# A nanobody against a ClpX-type zinc-binding domain protein

Target sequence: MAPMQRNENGQVVISCDFCGTDWDQVRPMIEGHRGSVICLDCVKQAIADESAPPSQYSCTMCIRDQLPTKLKQWEPSPRPPAANPTAIICHDCLQQASQAFHRDNDVPWSKPQ

Starting nanobody: QVQLVETGGGLVQPGGSLRLSCTASGFTFSTRMMTWYRQAPGKQRELVAVITSRDGSTNYTDSVRGRFTISRDNTKNMVYLQMNSLKPEDTAVYYCNVLGIPSWGQGTQVTVSS

A model of the two together, with the target as the first chain:
Amino acid sequence: MAPMQRNENGQVVISCDFCGTDWDQVRPMIEGHRGSVICLDCVKQAIADESAPPSQYSCTMCIRDQLPTKLKQWEPSPRPPAANPTAIICHDCLQQASQAFHRDNDVPWSKPQ
Amino acid sequence: QVQLVETGGGLVQPGGSLRLSCTASGFTFSTRMMTWYRQAPGKQRELVAVITSRDGSTNYTDSVRGRFTISRDNTKNMVYLQMNSLKPEDTAVYYCNVLGIPSWGQGTQVTVSS
Repeated sequence: MAPMQRNENGQVVISCDFCGTDWDQVRPMIEGHRGSVICLDCVKQAIADESAPPSQYSCTMCIRDQLPTKLKQWEPSPRPPAANPTAIICHDCLQQASQAFHRDNDVPWSKPQ
Repeated sequence: QVQLVETGGGLVQPGGSLRLSCTASGFTFSTRMMTWYRQAPGKQRELVAVITSRDGSTNYTDSVRGRFTISRDNTKNMVYLQMNSLKPEDTAVYYCNVLGIPSWGQGTQVTVSS
């Protein structure tokens, strides 16, 4: 797994692709394809800020490429240095992640309507 | 709600082997990254092994690499940890976990004593 699953000082570290924050046994997170990860805090930001991109793009979470500009997306702005430098989440994956957090009884959050 | 049940722990001599099992329910197992943690007395719980859901990629802490193997069976909602060449330093309570969900089972005790 690229930079978000790594070994540091002999220990496995797993981080959110979008903010670079490490899994701390508490922070809610969701896996996508190829070990990609988005945390709840980034899902919240993405819901507020997703927009039509200026050109076709690739989604980190579902790994589809050349996605159309009509499919809204989100990437962190500014992008934290620790985050995956190319991380983008498409609306479809954002909806799936939001639903997963919303339906998880162990995560105290509900998706906005 | 997530439920995790760890089994397979026990007392074993140094150099021995154990296979831990984890039965998972309350979430869509086949799409979630699974992990094993361990906690020795007086120490913080540490991530030992991870396996991704989609391509089955694995990673391990350096202290267990080459000795432990994580695997999963998506048809049975099971995660396993094969532990070979066990050392006294591996003595701990072992927990499986779903990445990103702070829900823990009872764990299973592994004791390696000379």

The target is a ClpX-type ZB domain-containing protein from Planctomycetota. Both chains are numbered sequentially, so nanobody positions follow no antibody scheme. Every structure here is computed, and every change in binding is a model's prediction rather than a measurement.

The site is built from strands and loops. The nanobody's CDR3 lies against target I14, W23, V26, M29, V37 and D106, while CDR1 and CDR2 meet the stretch around target E31. Framework residues reach target N7, V12 and Q25. Each step modifies the reference, the best design so far, which is initially the starting nanobody.

## CDR3 and the surface around target W23

Step 1 pairs L99I with I101V. The leucine rests on target I14, W23 and V37, and the isoleucine on target D106. The predicted consequence for complex formation is a loss. I99 no longer reaches V37, and V101 only grazes the target. Either could be responsible.

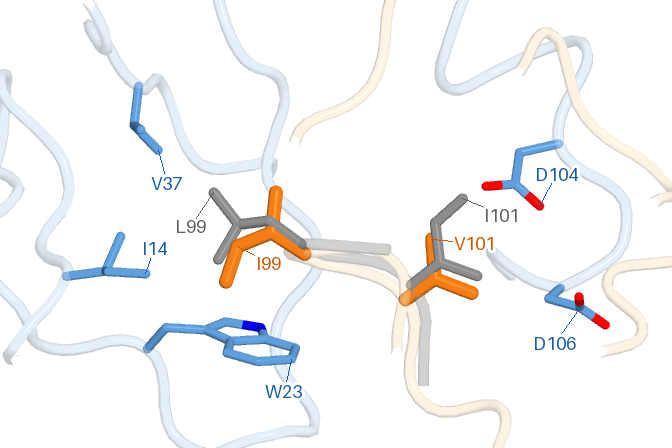
L99I and I101V near target I14, W23, V37, D104 and D106, with old side chains in gray, new ones in orange and target residues in blue. Throughout, dashed lines are the polar contacts of just the one model drawn; the discussion ignores those that don't recur across predictions.

Step 2 changes the same leucine alone, with L99A. In this variant, the modelled association is weaker than in the reference. Alanine merely brushes target I14, W23 and M29, so this hydrophobic patch probably needs a longer side chain.

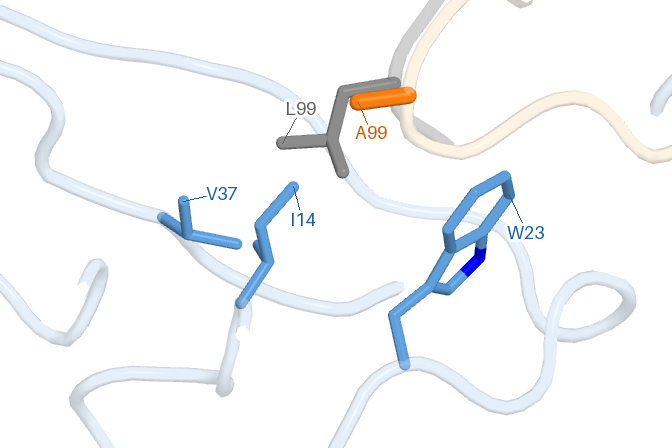
L99A beside target I14, W23 and V37.

Step 3, P102S, replaces a proline lying against target V26. The predicted effect on binding is unfavorable. Serine keeps that contact, but nanobody V2, R32 and Y37 lose hydrogen bonds to target D106, M29 and W23, respectively. The loop may sit differently with serine in it.

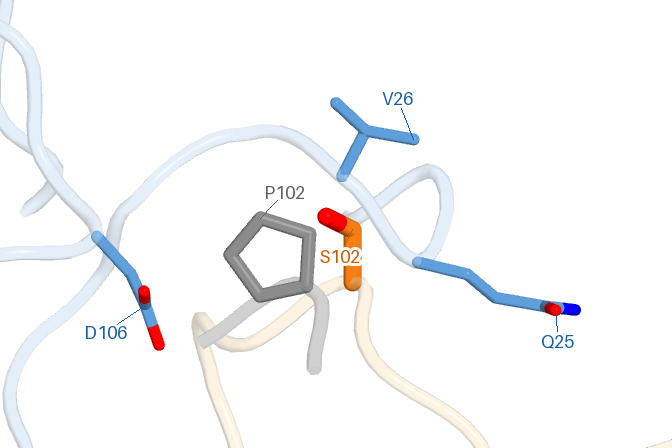
P102S with target Q25, V26 and D106.

Step 4, I101N, swaps the isoleucine on target D106 for a neutral amide. It is a predicted loss for binding. Asparagine makes only glancing contact, and the nanobody's hydrogen bonds to target M29 and W23 disappear. It seems to give up packing without finding a polar partner.

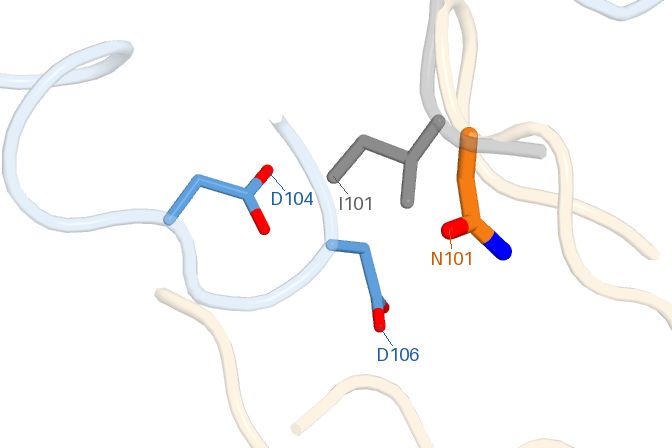
I101N near target D104 and D106.

Step 5 combines T52S, at a CDR2 threonine that skims target Q5, E31 and G35, with P102N, at the proline on target V26. In short, the prediction is much worse. S52 gains a hydrogen bond to E31 and N102 still meets V26, but nanobody V2, Y37 and R45 lose hydrogen bonds. This partly echoes P102S, though the contacts do not explain the size of the drop.

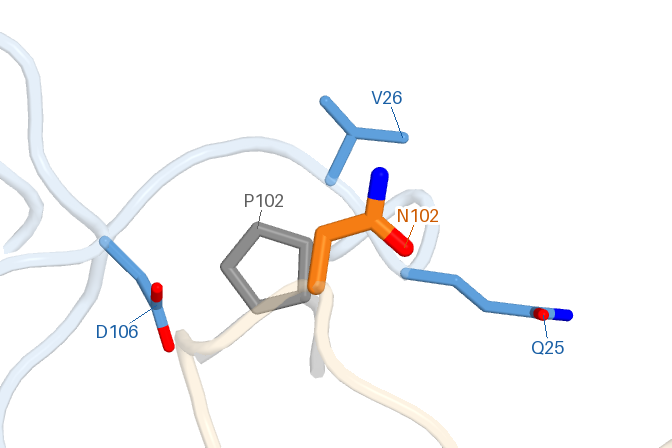
P102N with target Q25, V26 and D106.

## The target's strands and neighboring loops

Step 6, V50W, enlarges a CDR2 valine that sits on target I14. The computed result for complex formation is a loss. Tryptophan spreads over target Q5, V12 and I14, and nanobody R32 gains a salt bridge to target D104. However, nanobody R45 and G100 lose hydrogen bonds to target Q25 and M29. The large ring may shift the rest of the interface.

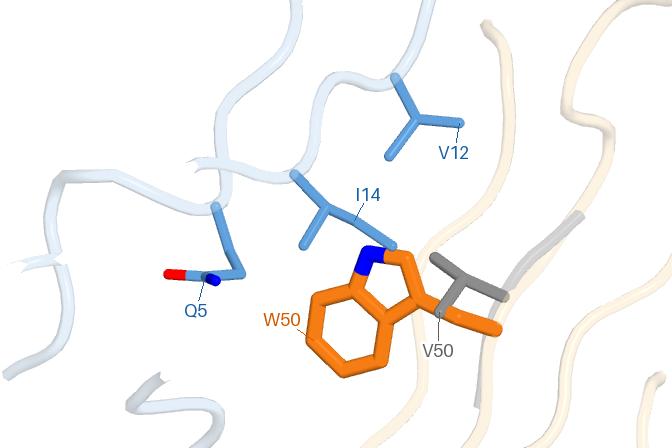
V50W against target Q5, V12 and I14.

Step 7 makes R32K and P102R. The original arginine hydrogen-bonds to the target M29 backbone, and the proline contacts target V26. This variant is expected to bind more weakly than the reference. K32 loses its bond, while R102 keeps V26 and reaches the target D106 backbone. Nanobody V2 and Y37 again lose hydrogen bonds, suggesting that these polar replacements at 102 unsettle their surroundings.

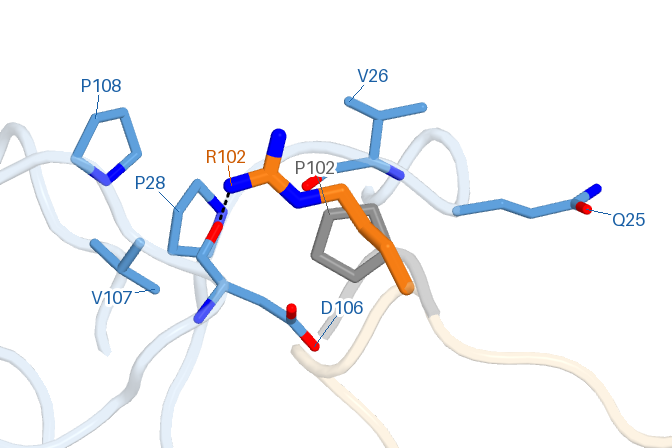
P102R among target Q25, V26, P28, D106, V107 and P108.

Step 8 joins R54H, at an arginine lying over target G32 and H33, with L99Y, at the leucine on target I14, W23 and V37. The computed verdict is strongly unfavorable. The nanobody cannot be placed reliably, so there are no contacts to interpret. Tyrosine might crowd the patch, but the histidine could also be responsible.

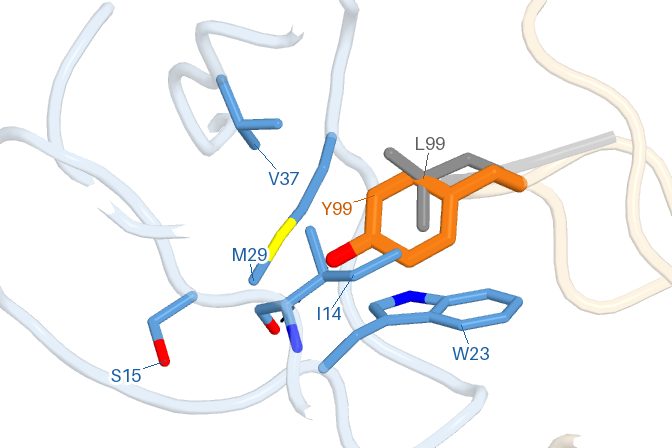
L99Y with target I14, S15, W23, M29 and V37.

Step 9 brings in S53N and L99V. The serine hydrogen-bonds to target E31 through both backbone and side chain, and the leucine covers the same hydrophobic patch. The pair is a predicted loss for binding. N53 keeps only the backbone bond, and V99 misses target V37. Isoleucine and alanine missed it too, so leucine's reach probably matters.

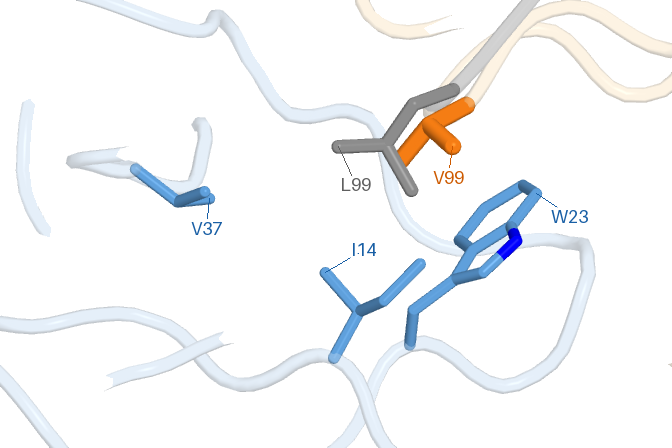
L99V beside target I14, W23 and V37.

## CDR2 at target E31–R34, and CDR3 at D104 and D106

Step 10 makes S53W and R54Y, replacing the serine bonded to target E31 and the arginine on target G32 and H33. In a word, the prediction is worse. W53 covers all three and bonds to the G32 backbone, while Y54 lies on target R34. The bonds from position 53 to E31 vanish, and nanobody V50 and L99 lose some packing. The added aromatic surface apparently fails to compensate.

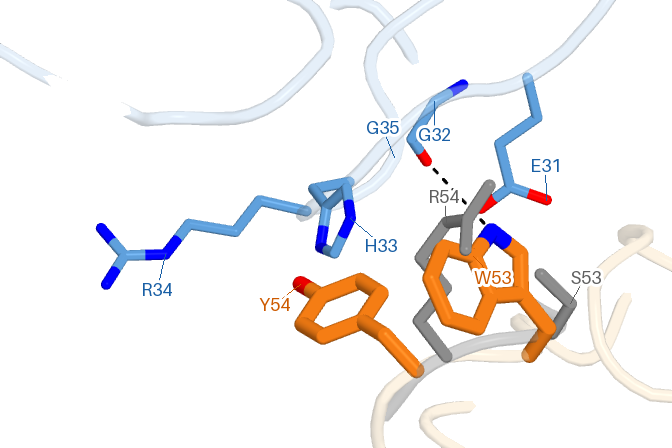
S53W and R54Y along target E31, G32, H33, R34 and G35.

Step 11 combines D55E, at an aspartate with no consistent target contact, and I101K, at the isoleucine on target D106. The predicted consequence for complex formation is a gain, and both substitutions enter the reference. K101 forms salt bridges with target D104 and D106, which valine and asparagine could not. E55 lies against target R34 and bonds to its backbone, despite approaching the like-charged target E31. Charge pairing plausibly outweighs some hydrogen bonds lost elsewhere, though neither substitution is tested alone.

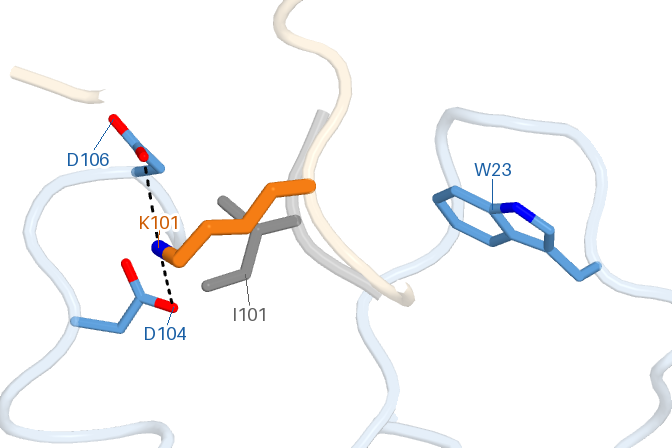
I101K with target W23, D104 and D106.

Step 12 makes T52Y and G100Y. The threonine skims target Q5, E31 and G35, and the glycine now only brushes target W23 and V26 through M29. Modelled binding is weaker than in the new reference. Y52 bonds to Q5, and Y100 covers target V26, R27, P28 and V107. Meanwhile nanobody R32 and R54 lose hydrogen bonds and V50 leaves target I14, so the rings may displace existing contacts.

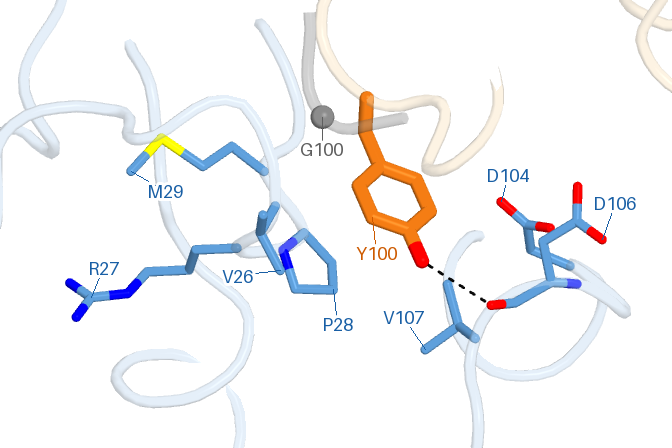
G100Y among target V26, R27, P28, M29, D104, D106 and V107.

Step 13 pairs G100Y, at the same lightly engaged glycine, with T31L, at a threonine that grazes target E31. The predicted effect is unfavorable. L31 adds no real contact, and Y100 this time bonds to target D104. Nanobody R32 again loses its bond to target M29. Two different placements suggest that tyrosine has no well-defined seat here.

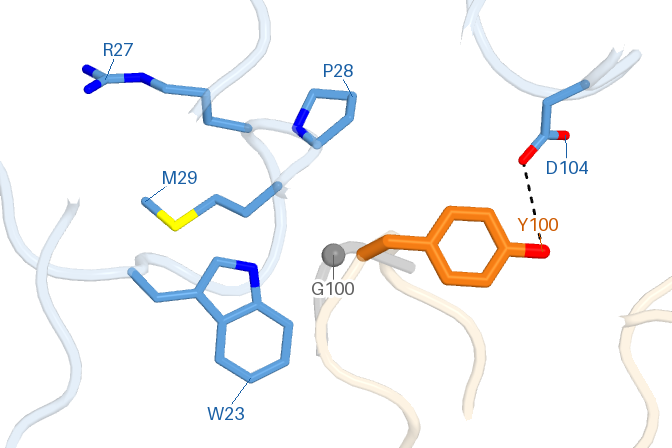
G100Y with target W23, R27, P28, M29 and D104.

## From target Q5 and N7 across to Q25

Step 14 makes M33Q and N59D. The methionine packs against target Q5, I14, E31 and G35, and the asparagine bonds to target N7 and touches V12. Together they are a large predicted loss for binding. Q33 bonds to Q5 but leaves I14, as do nanobody L47 and V50. Both D59 and nanobody Y60 lose their bonds to N7. Adding polarity and charge over this partly hydrophobic surface is a plausible cause.

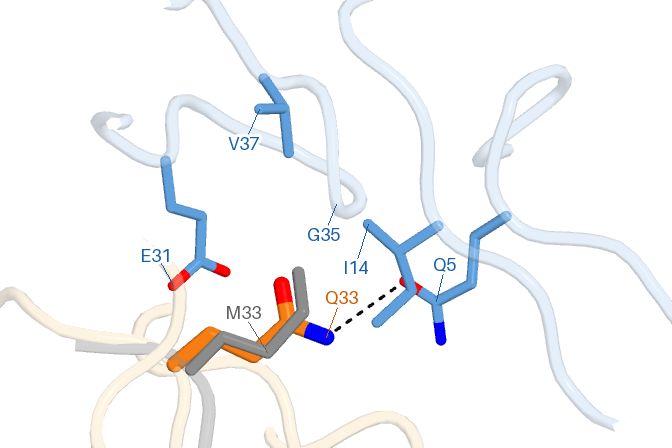
M33Q near target Q5, I14, E31, G35 and V37.

Step 15 combines G100R and P102A, where the glycine skims target W23 and V26 through M29, and the proline now only grazes target Q25 and V26. In a word, the prediction is better, and both substitutions are carried forward. R100 forms salt bridges with target D104 and D106, taking over D104 from nanobody K101, and restores a backbone bond to target M29. A102 contacts W23 and Q25 and bonds to the Q25 backbone, using an amide hydrogen that proline lacks. Serine, asparagine and arginine at 102 made no such bond in the starting loop, so the benefit may depend on the combination.

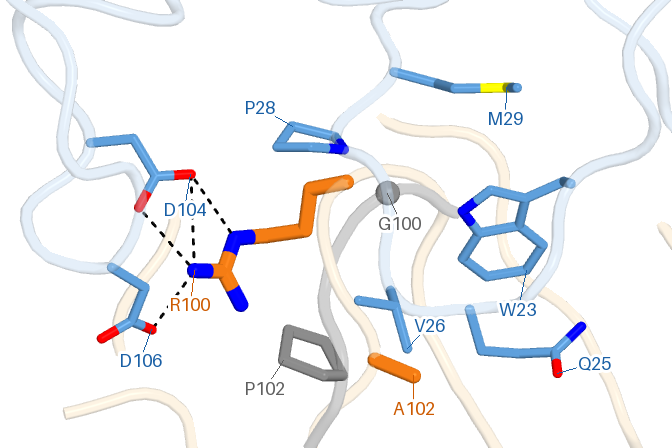
G100R and P102A with target W23, Q25, V26, P28, M29, D104 and D106.

Step 16, N59L, replaces the asparagine that bonds to target N7 and touches V12. The computed result for complex formation is a gain, and the variant becomes the reference. Leucine gives up the hydrogen bond but packs against target M1, Q5, R6 and V12, and nanobody T52 also meets M1. Nonpolar packing appears to be worth more than that bond, which the aspartate lost without any such return.

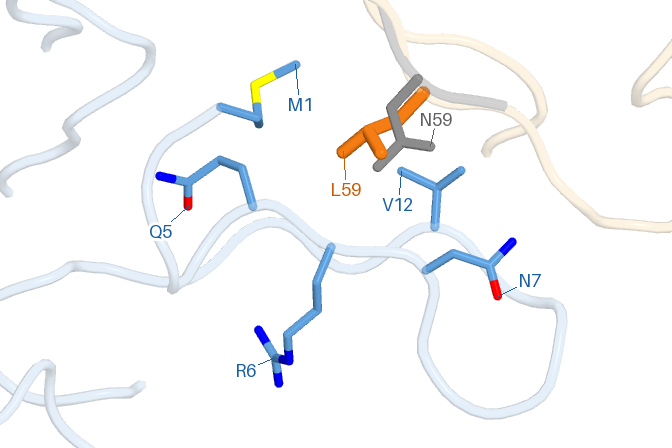
N59L among target M1, Q5, R6, N7 and V12.

## What the target wants

The best design carries D55E, N59L, G100R, I101K and P102A. Its interface is modelled with confidence, and it is predicted to bind far better than the starting nanobody.

Final sequence: QVQLVETGGGLVQPGGSLRLSCTASGFTFSTRMMTWYRQAPGKQRELVAVITSREGSTLYTDSVRGRFTISRDNTKNMVYLQMNSLKPEDTAVYYCNVLRKASWGQGTQVTVSS

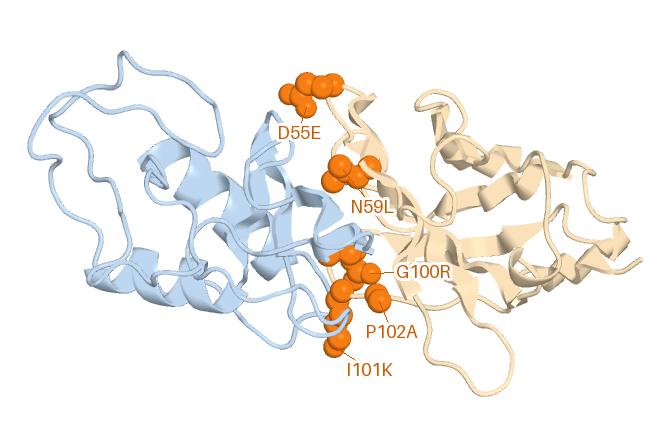
The whole final complex, with the target in pale blue, the nanobody in pale orange and side chains that differ from the start as orange spheres.

The predictions favor medium-sized nonpolar side chains over the target's strands: leucine at 99 against target W23 and V37, valine at 50 against I14, and leucine at 59 against M1 and V12. They also favor positive charge in CDR3, facing target D104 and D106. In the final model, nanobody R100 makes the salt bridges, K101 bonds to the D106 backbone, and the small A102 pairs with the Q25 backbone.

Around target E31 through R34, the favored design keeps nanobody M33, S53 and R54 and adds E55, although these are only varied in pairs. The predictions argue against shorter or beta-branched residues at 99, polar replacements at 102 in the starting loop, and the combination of glutamine at 33 with aspartate at 59. Every variant that introduces tyrosine or tryptophan is also predicted to bind less well, even where the ring adds contacts.